Side-chain requirements for an antibody against a glutamate-rich helical surface

A single tyrosine sits near the turn between two helices, at one end of a site otherwise rich in glutamates and aliphatic side chains. The site belongs to an ABC transporter C-terminal domain-containing protein from Tepidimonas sp., and the binder is an antibody Fv. All structures and binding outcomes here are computed rather than measured.

Target sequence: TPSHPATDASAALPTPQRRLGYKERRELEALPGRIEALEAEQRTIEAELGNGTLYGRDPQRAQALAERHAAIEVALMEALERWEALDGWAREESRGSR

Starting design: VH: QVQLVQSGAEVKKPGSSVKVSCKASGGSIRGLLISWVRQAPGQGLEWMGWIIPAFGLTNYAQKFQGRVIITADESSNTAYMELNSLKSEDTAVYYCAKQPGLGEFFFLDDEEDDEEIWGQGTMVTVSS VL: DIVLTQTPLSLPVSLGDQASISCRSSQSNPRMQRRTPYHWYLQKPGQSPKLLIYKDDKRASGVPDRFSGSGSGTDFTLKISRVEAEDLGVYFCSQTFGERPITFGAGTKLELK

In silico complex, binder last:
């Protein structure tokens, strides 16, 4: 049984028939913010790299930013795939409660 | 205009390794993103990974993580893909390709280098 | 894993016909869709693939305007308004994320009846 003591009455959605446990529900709620944070960091990196001058002025920083940008792409892909999986379970849960 | 020329066909035994080269001419590989893609006989295309030679930065498809090593040598203007622990299902044509500026690394997306260019392919046959 | 399903797998045509090839993604998340543009390639026998359409609907340099890409969400279509002999071969769709391909379709062979 999911443990949600502070808000049990307000969180009394129909018990999912199956897959969305407490930990997964918390994850689903957090993913949009995580994705937005990753996207914002990526845009900042793109702006810093995009004027074309950093590579000549500070190649070590340019390399570190390129590495971070690539890591963010991996993290975003993983987060979006995870969100798709959990969101599919949430949509299944919602349809089943009709 | 950059052209990519790959090394010749190879016949390998299971358990061995292959290293395919991809030499650029008409421009430096330093500013490119080079992808490696394979195609088994009669099958579709399968992305293996890429390298940005300017940074030595690589990214591998999960299926190949641990078996593939992609490198570049700027002095010879050549990228390499090494695939280890070969199995018969690794029989394929292996391509290197310069990607067009399709990604978010727009500092590599020079207007003069914004064409997608594929090497001619390298047939690797793995048989016992 | 994301799967691209191309239909049909074989498309027999006469020269001058219209042709239409479909590519459907198993990825249904709109946030993912906004980040995963589609591309189309033509591979003629004995040749490397060549890019035709990138980022959903943009024609690559030198590609005739009889080729067009369109679609939204999980469904994307390549159309050829009048098939010419040079258009025969196998067509592949792909999706990318950032600078990396994440999947390719199995291909559609455009061939003469």
């Amino acid at each position: 049984t999911p443990s949600h003591p502070a808000t049990d009455a307000s969180a009394a959605l129909p018990t999912p028939q199956r897959r969305l446990g407490y930990k997964e529900r918390r994850e689903l709620e957090a993913l949009p913010g995580r994705i937005e944070a990753l996207e914002a960091e990526q845009r900042t990196i793109e702006a810093e790299l995009g004027n074309g001058t950093l590579y000549g002025r500070d190649p070590q920083r340019a390399q570190a930013l390129a590495e971070r940008h690539a890591a963010i792409e991996v993290a975003l892909m993983e987060a979006l795939e995870r969100w798709e999986a959990l969101d599919g379970w949430a949509r299944e849960e919602s349809r089943g409660s009709r | 205009q950059v052209q990519l020329v790959q090394s010749g066909a190879e016949v390998k035994k299971p358990g061995s390794s292959v290293k395919v080269s991809c030499k650029a001419s008409g421009g430096s590989i330093r500013g490119l993103l080079i992808s490696w893609v394979r195609q088994a006989p009669g099958q579709g295309l399968e992305w293996m990974g890429w390298i940005i030679p300017a940074f030595g930065l690589t990214n591998y498809a999960q299926k190949f993580q641990g078996r593939v090593i992609i490198t570049a040598d700027e002095s010879s203007n050549t990228a390499y893909m090494e695939l280890n622990s070969l199995k018969s299902e690794d029989t394929a044509v292996y391509y290197c390709a310069k990607q067009p500026g399709l990604g978010e690394f727009f500092f590599l997306d020079d207007e003069e280098d914004d064409e997608e260019i594929w090497g001619q392919g390298t047939m690797v046959t793995v048989s016992s | 894993d994301i799967v691209l399903t191309q239909t049909p797998l074989s498309l027999p045509v006469s020269l001058g016909d219209q042709a239409s090839i479909s590519c459907r993604s198993s990825q249904s998340n709109p946030r993912m869709q906004r980040r995963t543009p589609y591309h189309w390639y033509l591979q003629k026998p004995g040749q490397s693939p060549k890019l035709l359409i990138y980022k959903d609907d943009k024609r690559a340099s030198g590609v005739p305007d009889r080729f067009s890409g369109s679609g939204s969400g999980t469904d994307f279509t390549l159309k050829i308004s009048r098939v010419e002999a040079e258009d025969l071969g196998v067509y592949f769709c792909s999706q990318t994320f950032g600078e990396r391909p994440i999947t390719f379709g199995a291909g559609t062979k455009l061939e003469l009846k």

Numbering is sequential along each chain and follows no antibody scheme. Binder residues carry the prefix VH or VL, and unprefixed residues belong to the target. Each variant is built on, and compared with, the best design so far, called the working design.

In the starting model, VH R30 and VH F55 meet Y55, VH L57 lies against A66 and E67, and VH F105 rests on H69. The light chain covers the nonpolar patch of L76, M77 and L80 and makes polar contacts with E39, E73 and E84.

1. When VH L57→K + VL R35→K + VL E99→P is introduced into the starting design, predicted binding weakens. The original residues pack against A66 and E67, pair with E39 and form a backbone hydrogen bond to E73, respectively. Lysine has less reach than arginine and proline lacks an amide hydrogen, but the variant cannot be placed reliably, so the cause remains open.

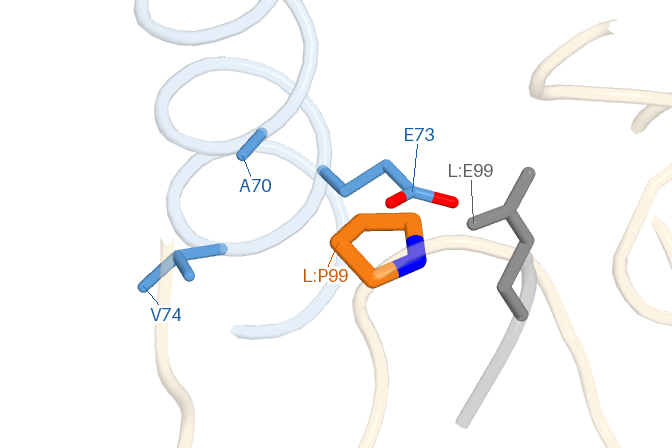
VL E99→P, overlaid on the earlier pose, with the old side chain in gray, the new in orange and target residues A70, E73 and V74 in blue. Only one of the repeated predictions is pictured each time, with dashes for its possible hydrogen bonds; the text follows the consensus of the predictions, so the two can differ.

2. The binder bearing VL F97→V is predicted to hold the target less well than the working design. Phenylalanine spans E73, L76, M77 and L80, whereas the variant has no dependable pose. Valine is probably too short to cover this largely nonpolar patch.

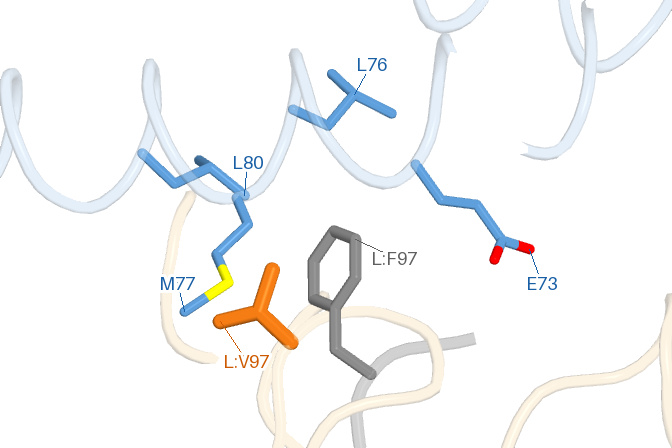
VL F97→V beside E73, L76, M77 and L80.

3. With VL Q27→E in place, the modelled binder appears to underperform the working design. Glutamine lies against E84, and glutamate keeps its shape while adding a negative charge. Repulsion is a plausible cause, although the new geometry is too uncertain to show it.

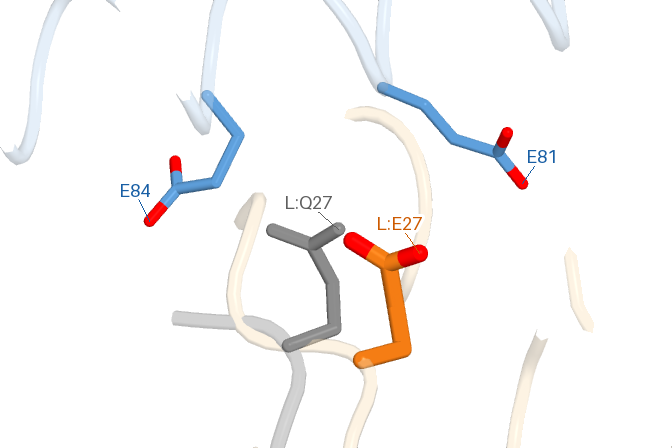
VL Q27→E with E81 and E84.

4. Following VL N29→R + VL F97→L + VL E99→I, computed binding is reduced. The replaced residues contact E84, the patch around M77, and E73, respectively, and no trustworthy arrangement emerges without them. Losing the aromatic ring may hurt, as in variant 2, but its share cannot be separated.

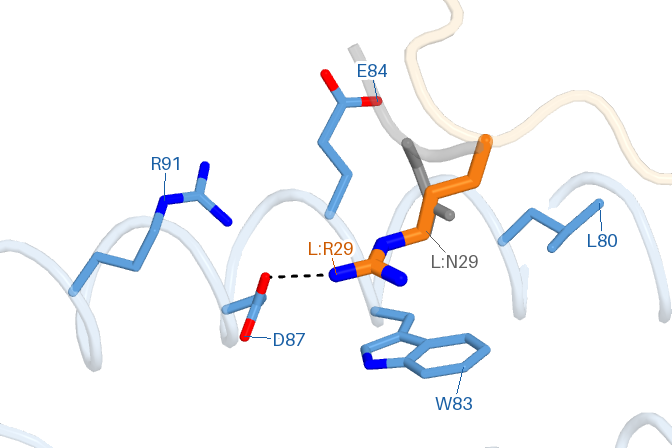
VL N29→R among L80, W83, E84, D87 and R91.

5. When VH R30→N + VL R100→T enters the working design, binding is predicted to weaken. VH R30 packs and hydrogen-bonds with Y55, while VL R100 leans on V74. The new contacts are unresolved, but shorter, neutral residues may sacrifice both reach and attraction to an acidic surface.

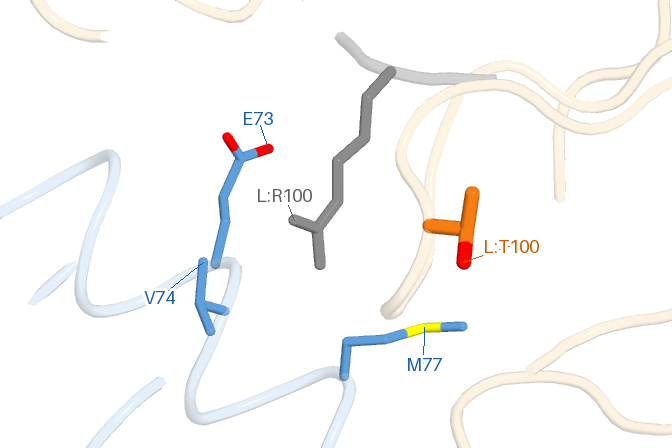
VL R100→T, overlaid on the earlier pose, near E73, V74 and M77.

6. The binder bearing VH L57→F is expected to bind less well than the working design. Leucine fits against A66 and E67, and the variant finds no convincing position. A rigid ring may be too bulky this close to the helix.

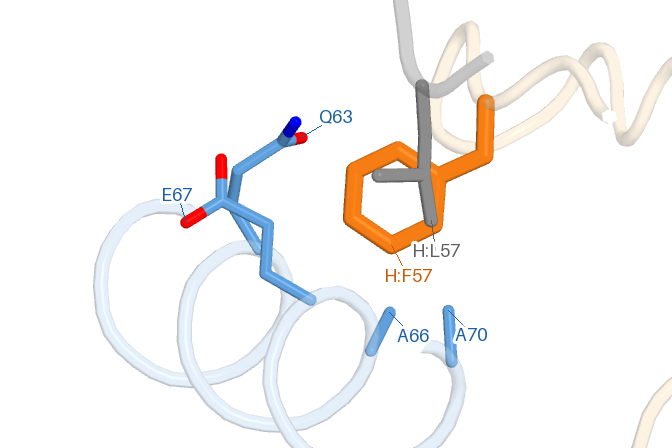
VH L57→F facing Q63, A66, E67 and A70.

7. With VH L57→F + VH F106→Y in place, the binder falls short of the working design in the prediction. VH L57 sits on A66 and E67 beforehand, and VH F106 only grazes L49; their replacements cannot be located with confidence. Because the first mutation is unfavorable alone, little can be inferred about the tyrosine.

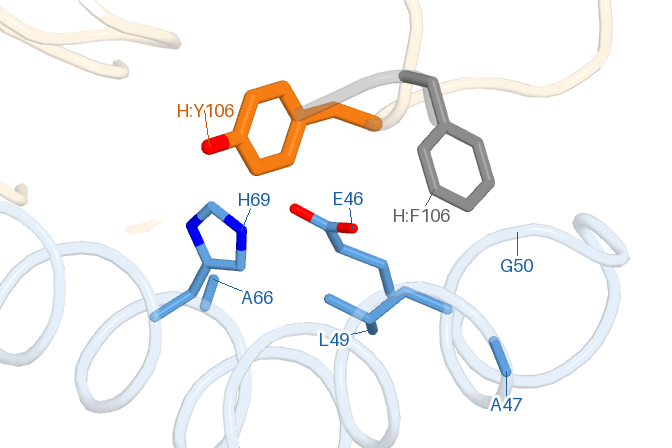
VH F106→Y, overlaid on the earlier pose, near E46, L49, A66 and H69.

8. Following VH F106→L, predicted binding is enhanced, and this variant becomes the working design. Leucine packs against L49, which phenylalanine only brushes, and neighboring VH F105 now reaches L49 too. The smaller, more flexible side chain probably lets CDR-H3 settle closer to the helix.

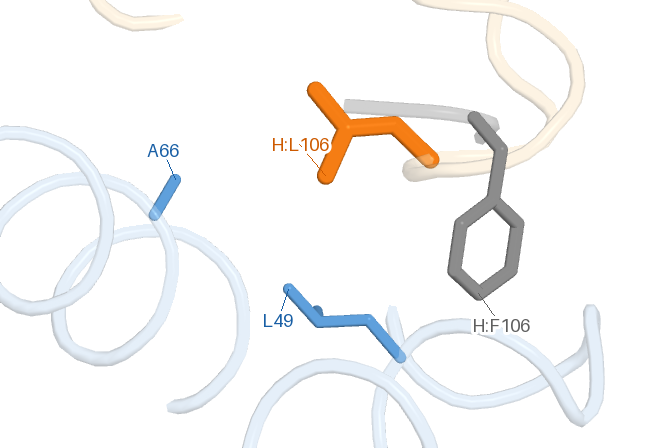
VH F106→L near L49 and A66, with the old binder overlaid on the new pose.

9. When VH G103→L + VL E99→S is introduced, modelled binding improves, and both mutations are kept. VL E99 has only marginal contact with E73 by this stage, whereas serine hydrogen-bonds to it through backbone and side chain. Exchanging a like charge for a small donor plausibly helps. VH position 103 has no stable contact before or after, yet may contribute through loop shape. Elsewhere, VH L57 regains packing on A66.

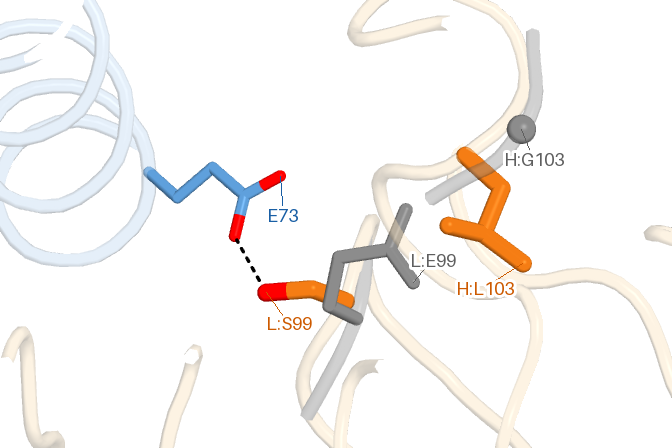
VL E99→S and VH G103→L, shown with E73.

10. The binder bearing VL P101→S is predicted to bind far worse than the working design. The proline makes no lasting target contact and the variant has no reliable pose, so contacts do not explain the loss. Proline may hold CDR-L3 in the shape that its contacting neighbors require.

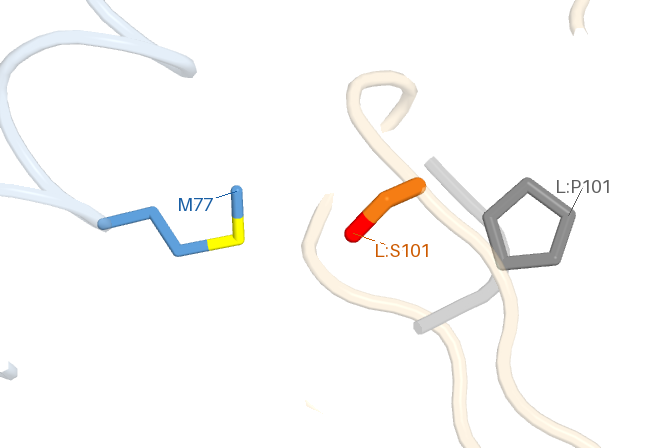
VL P101→S, overlaid on the earlier pose, with M77.

11. With VH L102→K + VH F105→K in place, the modelled binder appears to outbind the working design, and replaces it. VH L102 gives up H69, while VH F105 gives up E46, L49, H69 and a backbone hydrogen bond with G50. Neither lysine makes a steady contact, but VH L103 now meets Y55, VH E104 meets G52 and VH F107 meets A66. The gain may reflect a rearranged loop, longer-range attraction to the glutamates, or both.

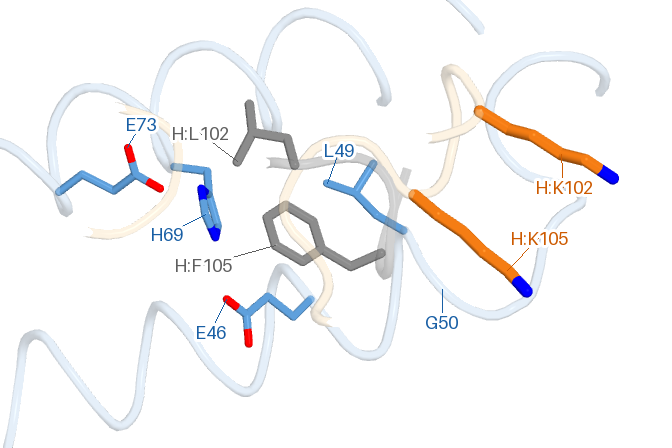
VH F105→K and VH L102→K with E46, L49, G50, H69 and E73.

12. Following VH Q99→M + VH L108→F, computed binding is essentially unaltered, and the pair is not adopted. VH position 99 stays out of steady contact, and VH position 108 loses its packing on E46. In possible compensation, VH L106 reaches H69, while VL R31 pairs with E39 and touches L80.

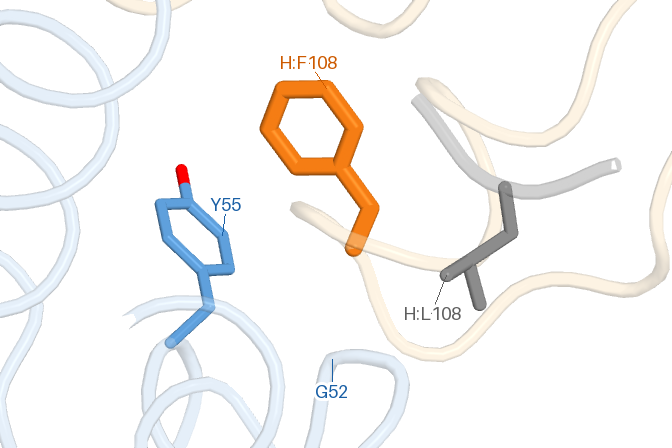
VH L108→F near G52 and Y55, with the old binder overlaid on the new pose.

13. When VH F107→V is introduced, predicted binding weakens. Phenylalanine lies across A66 and H69, whereas valine meets Y55 in a shifted pose, and VH E104 leaves G52. The ring seems to anchor the loop to the helix in a way that valine cannot.

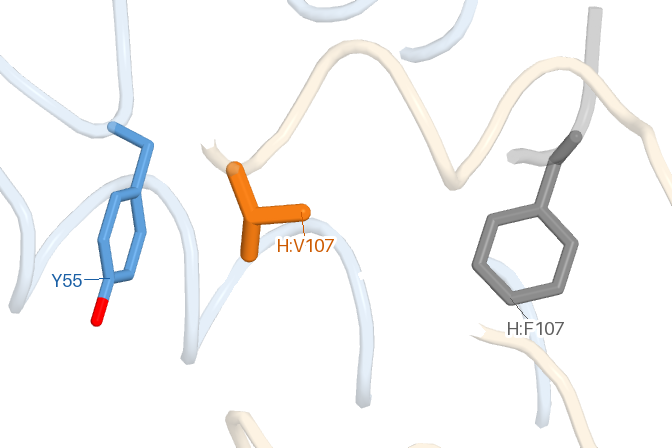
VH F107→V near Y55, with the old binder overlaid on the new pose.

14. The binder bearing VL M32→R + VL R35→H + VL D57→S is expected to bind less well than the working design. Histidine loses the salt bridge to E39 and the hydrogen bond to Q42. As the pose shifts, VL R32 pairs with E39 while retaining L80, and VL N29 moves from E84 to W83. VL position 57 has no steady contact in either form. The new salt bridge apparently cannot offset the other changes.

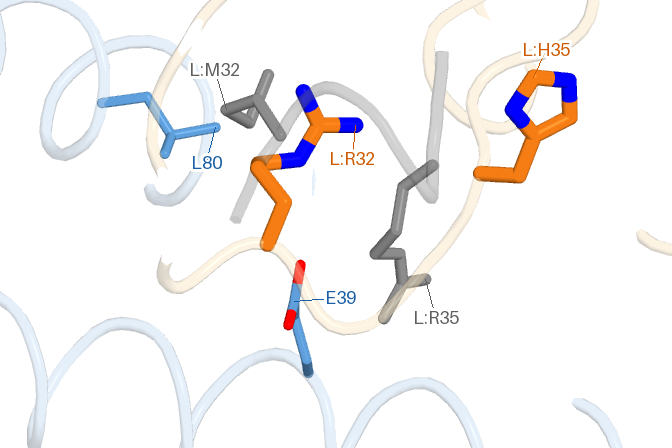
VL M32→R and VL R35→H near E39 and L80, with the old binder overlaid on the new pose.

15. With VH F107→V + VL R35→H in place, the binder falls far below the working design in predicted binding. Valine abandons A66 and H69, and heavy-chain contacts with G52, Y55 and A70 also vanish. Histidine hydrogen-bonds to E39 but keeps neither the salt bridge nor the bond to Q42, although VL R31 now pairs with E39. The loss exceeds that of the valine alone, suggesting that histidine carries its own cost.

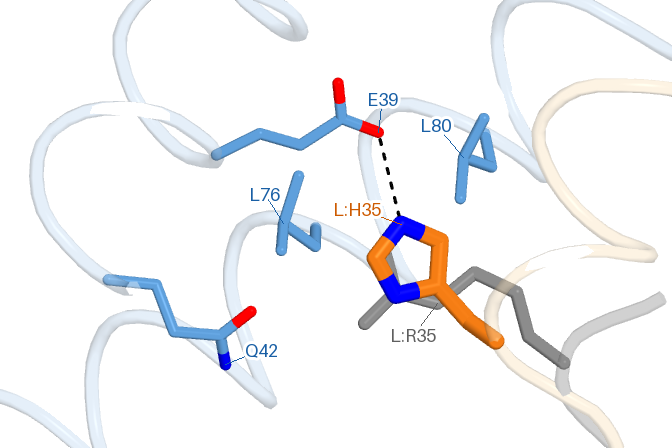
VL R35→H among E39, Q42, L76 and L80.

16. Following VH G56→S + VH L57→I + VL P101→S, modelled binding is greatly reduced. Isoleucine preserves the contacts with A66 and E67, and neither serine, like the residue it replaces, engages the target steadily. Elsewhere, VL F97 loses E73, VH W50 loses A70, and the CDR-L1 contacts rearrange. The proline mutation is the likeliest cause, since it produces a large drop alone.

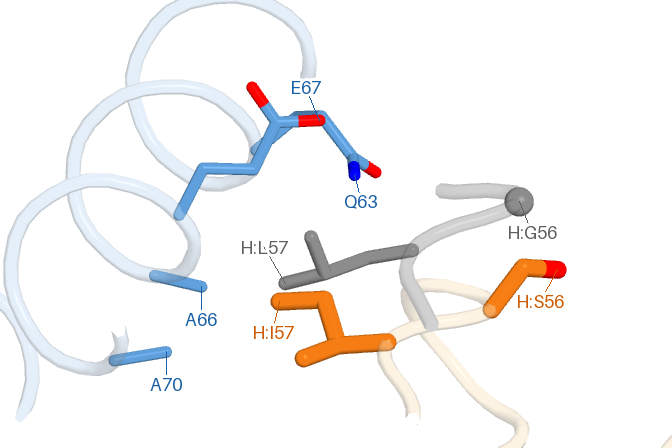
VH L57→I and VH G56→S beside Q63, A66, E67 and A70.

17. When VH L108→F + VH D109→G + VL M32→R is introduced, predicted binding improves, and all three are carried forward. VL R32 retains methionine's contact with L80 and adds salt bridges to E81 and E84. VH position 108 moves from E46 to Y55, where VH L103 loses its packing and VH R30 its hydrogen bond. Glycine, replacing an aspartate without steady contacts, skims N51 and G52, while VH L106 gains a backbone hydrogen bond with G52. The phenylalanine and arginine occur without net benefit in variants 12 and 14, so context probably matters, and no single mutation can be credited.

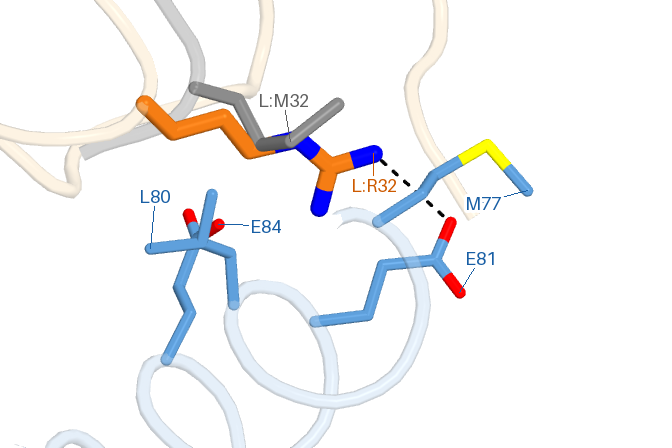
VL M32→R with M77, L80, E81 and E84.

Variant 17 is the best design overall, carrying VH L102→K + VH G103→L + VH F105→K + VH F106→L + VH L108→F + VH D109→G + VL M32→R + VL E99→S. It is predicted to bind far better than the starting design, although confidence in its interface is only moderate.

Final design: VH: QVQLVQSGAEVKKPGSSVKVSCKASGGSIRGLLISWVRQAPGQGLEWMGWIIPAFGLTNYAQKFQGRVIITADESSNTAYMELNSLKSEDTAVYYCAKQPGKLEKLFFGDEEDDEEIWGQGTMVTVSS VL: DIVLTQTPLSLPVSLGDQASISCRSSQSNPRRQRRTPYHWYLQKPGQSPKLLIYKDDKRASGVPDRFSGSGSGTDFTLKISRVEAEDLGVYFCSQTFGSRPITFGAGTKLELK

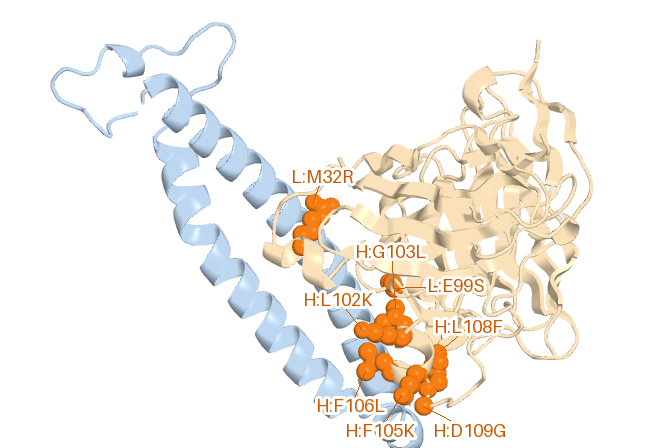
The whole final complex, with the target in pale blue, the binder in pale orange and side chains that differ from the start as orange spheres.

The predictions favor nonpolar side chains sized to their patch: aromatic rings at VL F97, over L76, M77 and L80, and at VH F107, over L49, A66 and H69, but leucines at VH L106, against L49, and VH L57, against A66 and E67. VH F55 and VH F108 cover Y55, though neither is tested alone.

Around these contacts, the models favor positive charges and hydrogen-bond donors facing the glutamates. VL R35 and VL R31 pair with E39, VL R32 pairs with E81 and E84, and the small VL S99 bonds to E73, although this evidence comes from combined mutations and modelled contacts. The predictions disfavor an acid beside E84, histidine in place of VL R35, a ring at VH position 57, and valine in place of VL F97 or VH F107. They also strongly favor keeping VL P101, which appears to support the interface without any steady contact of its own.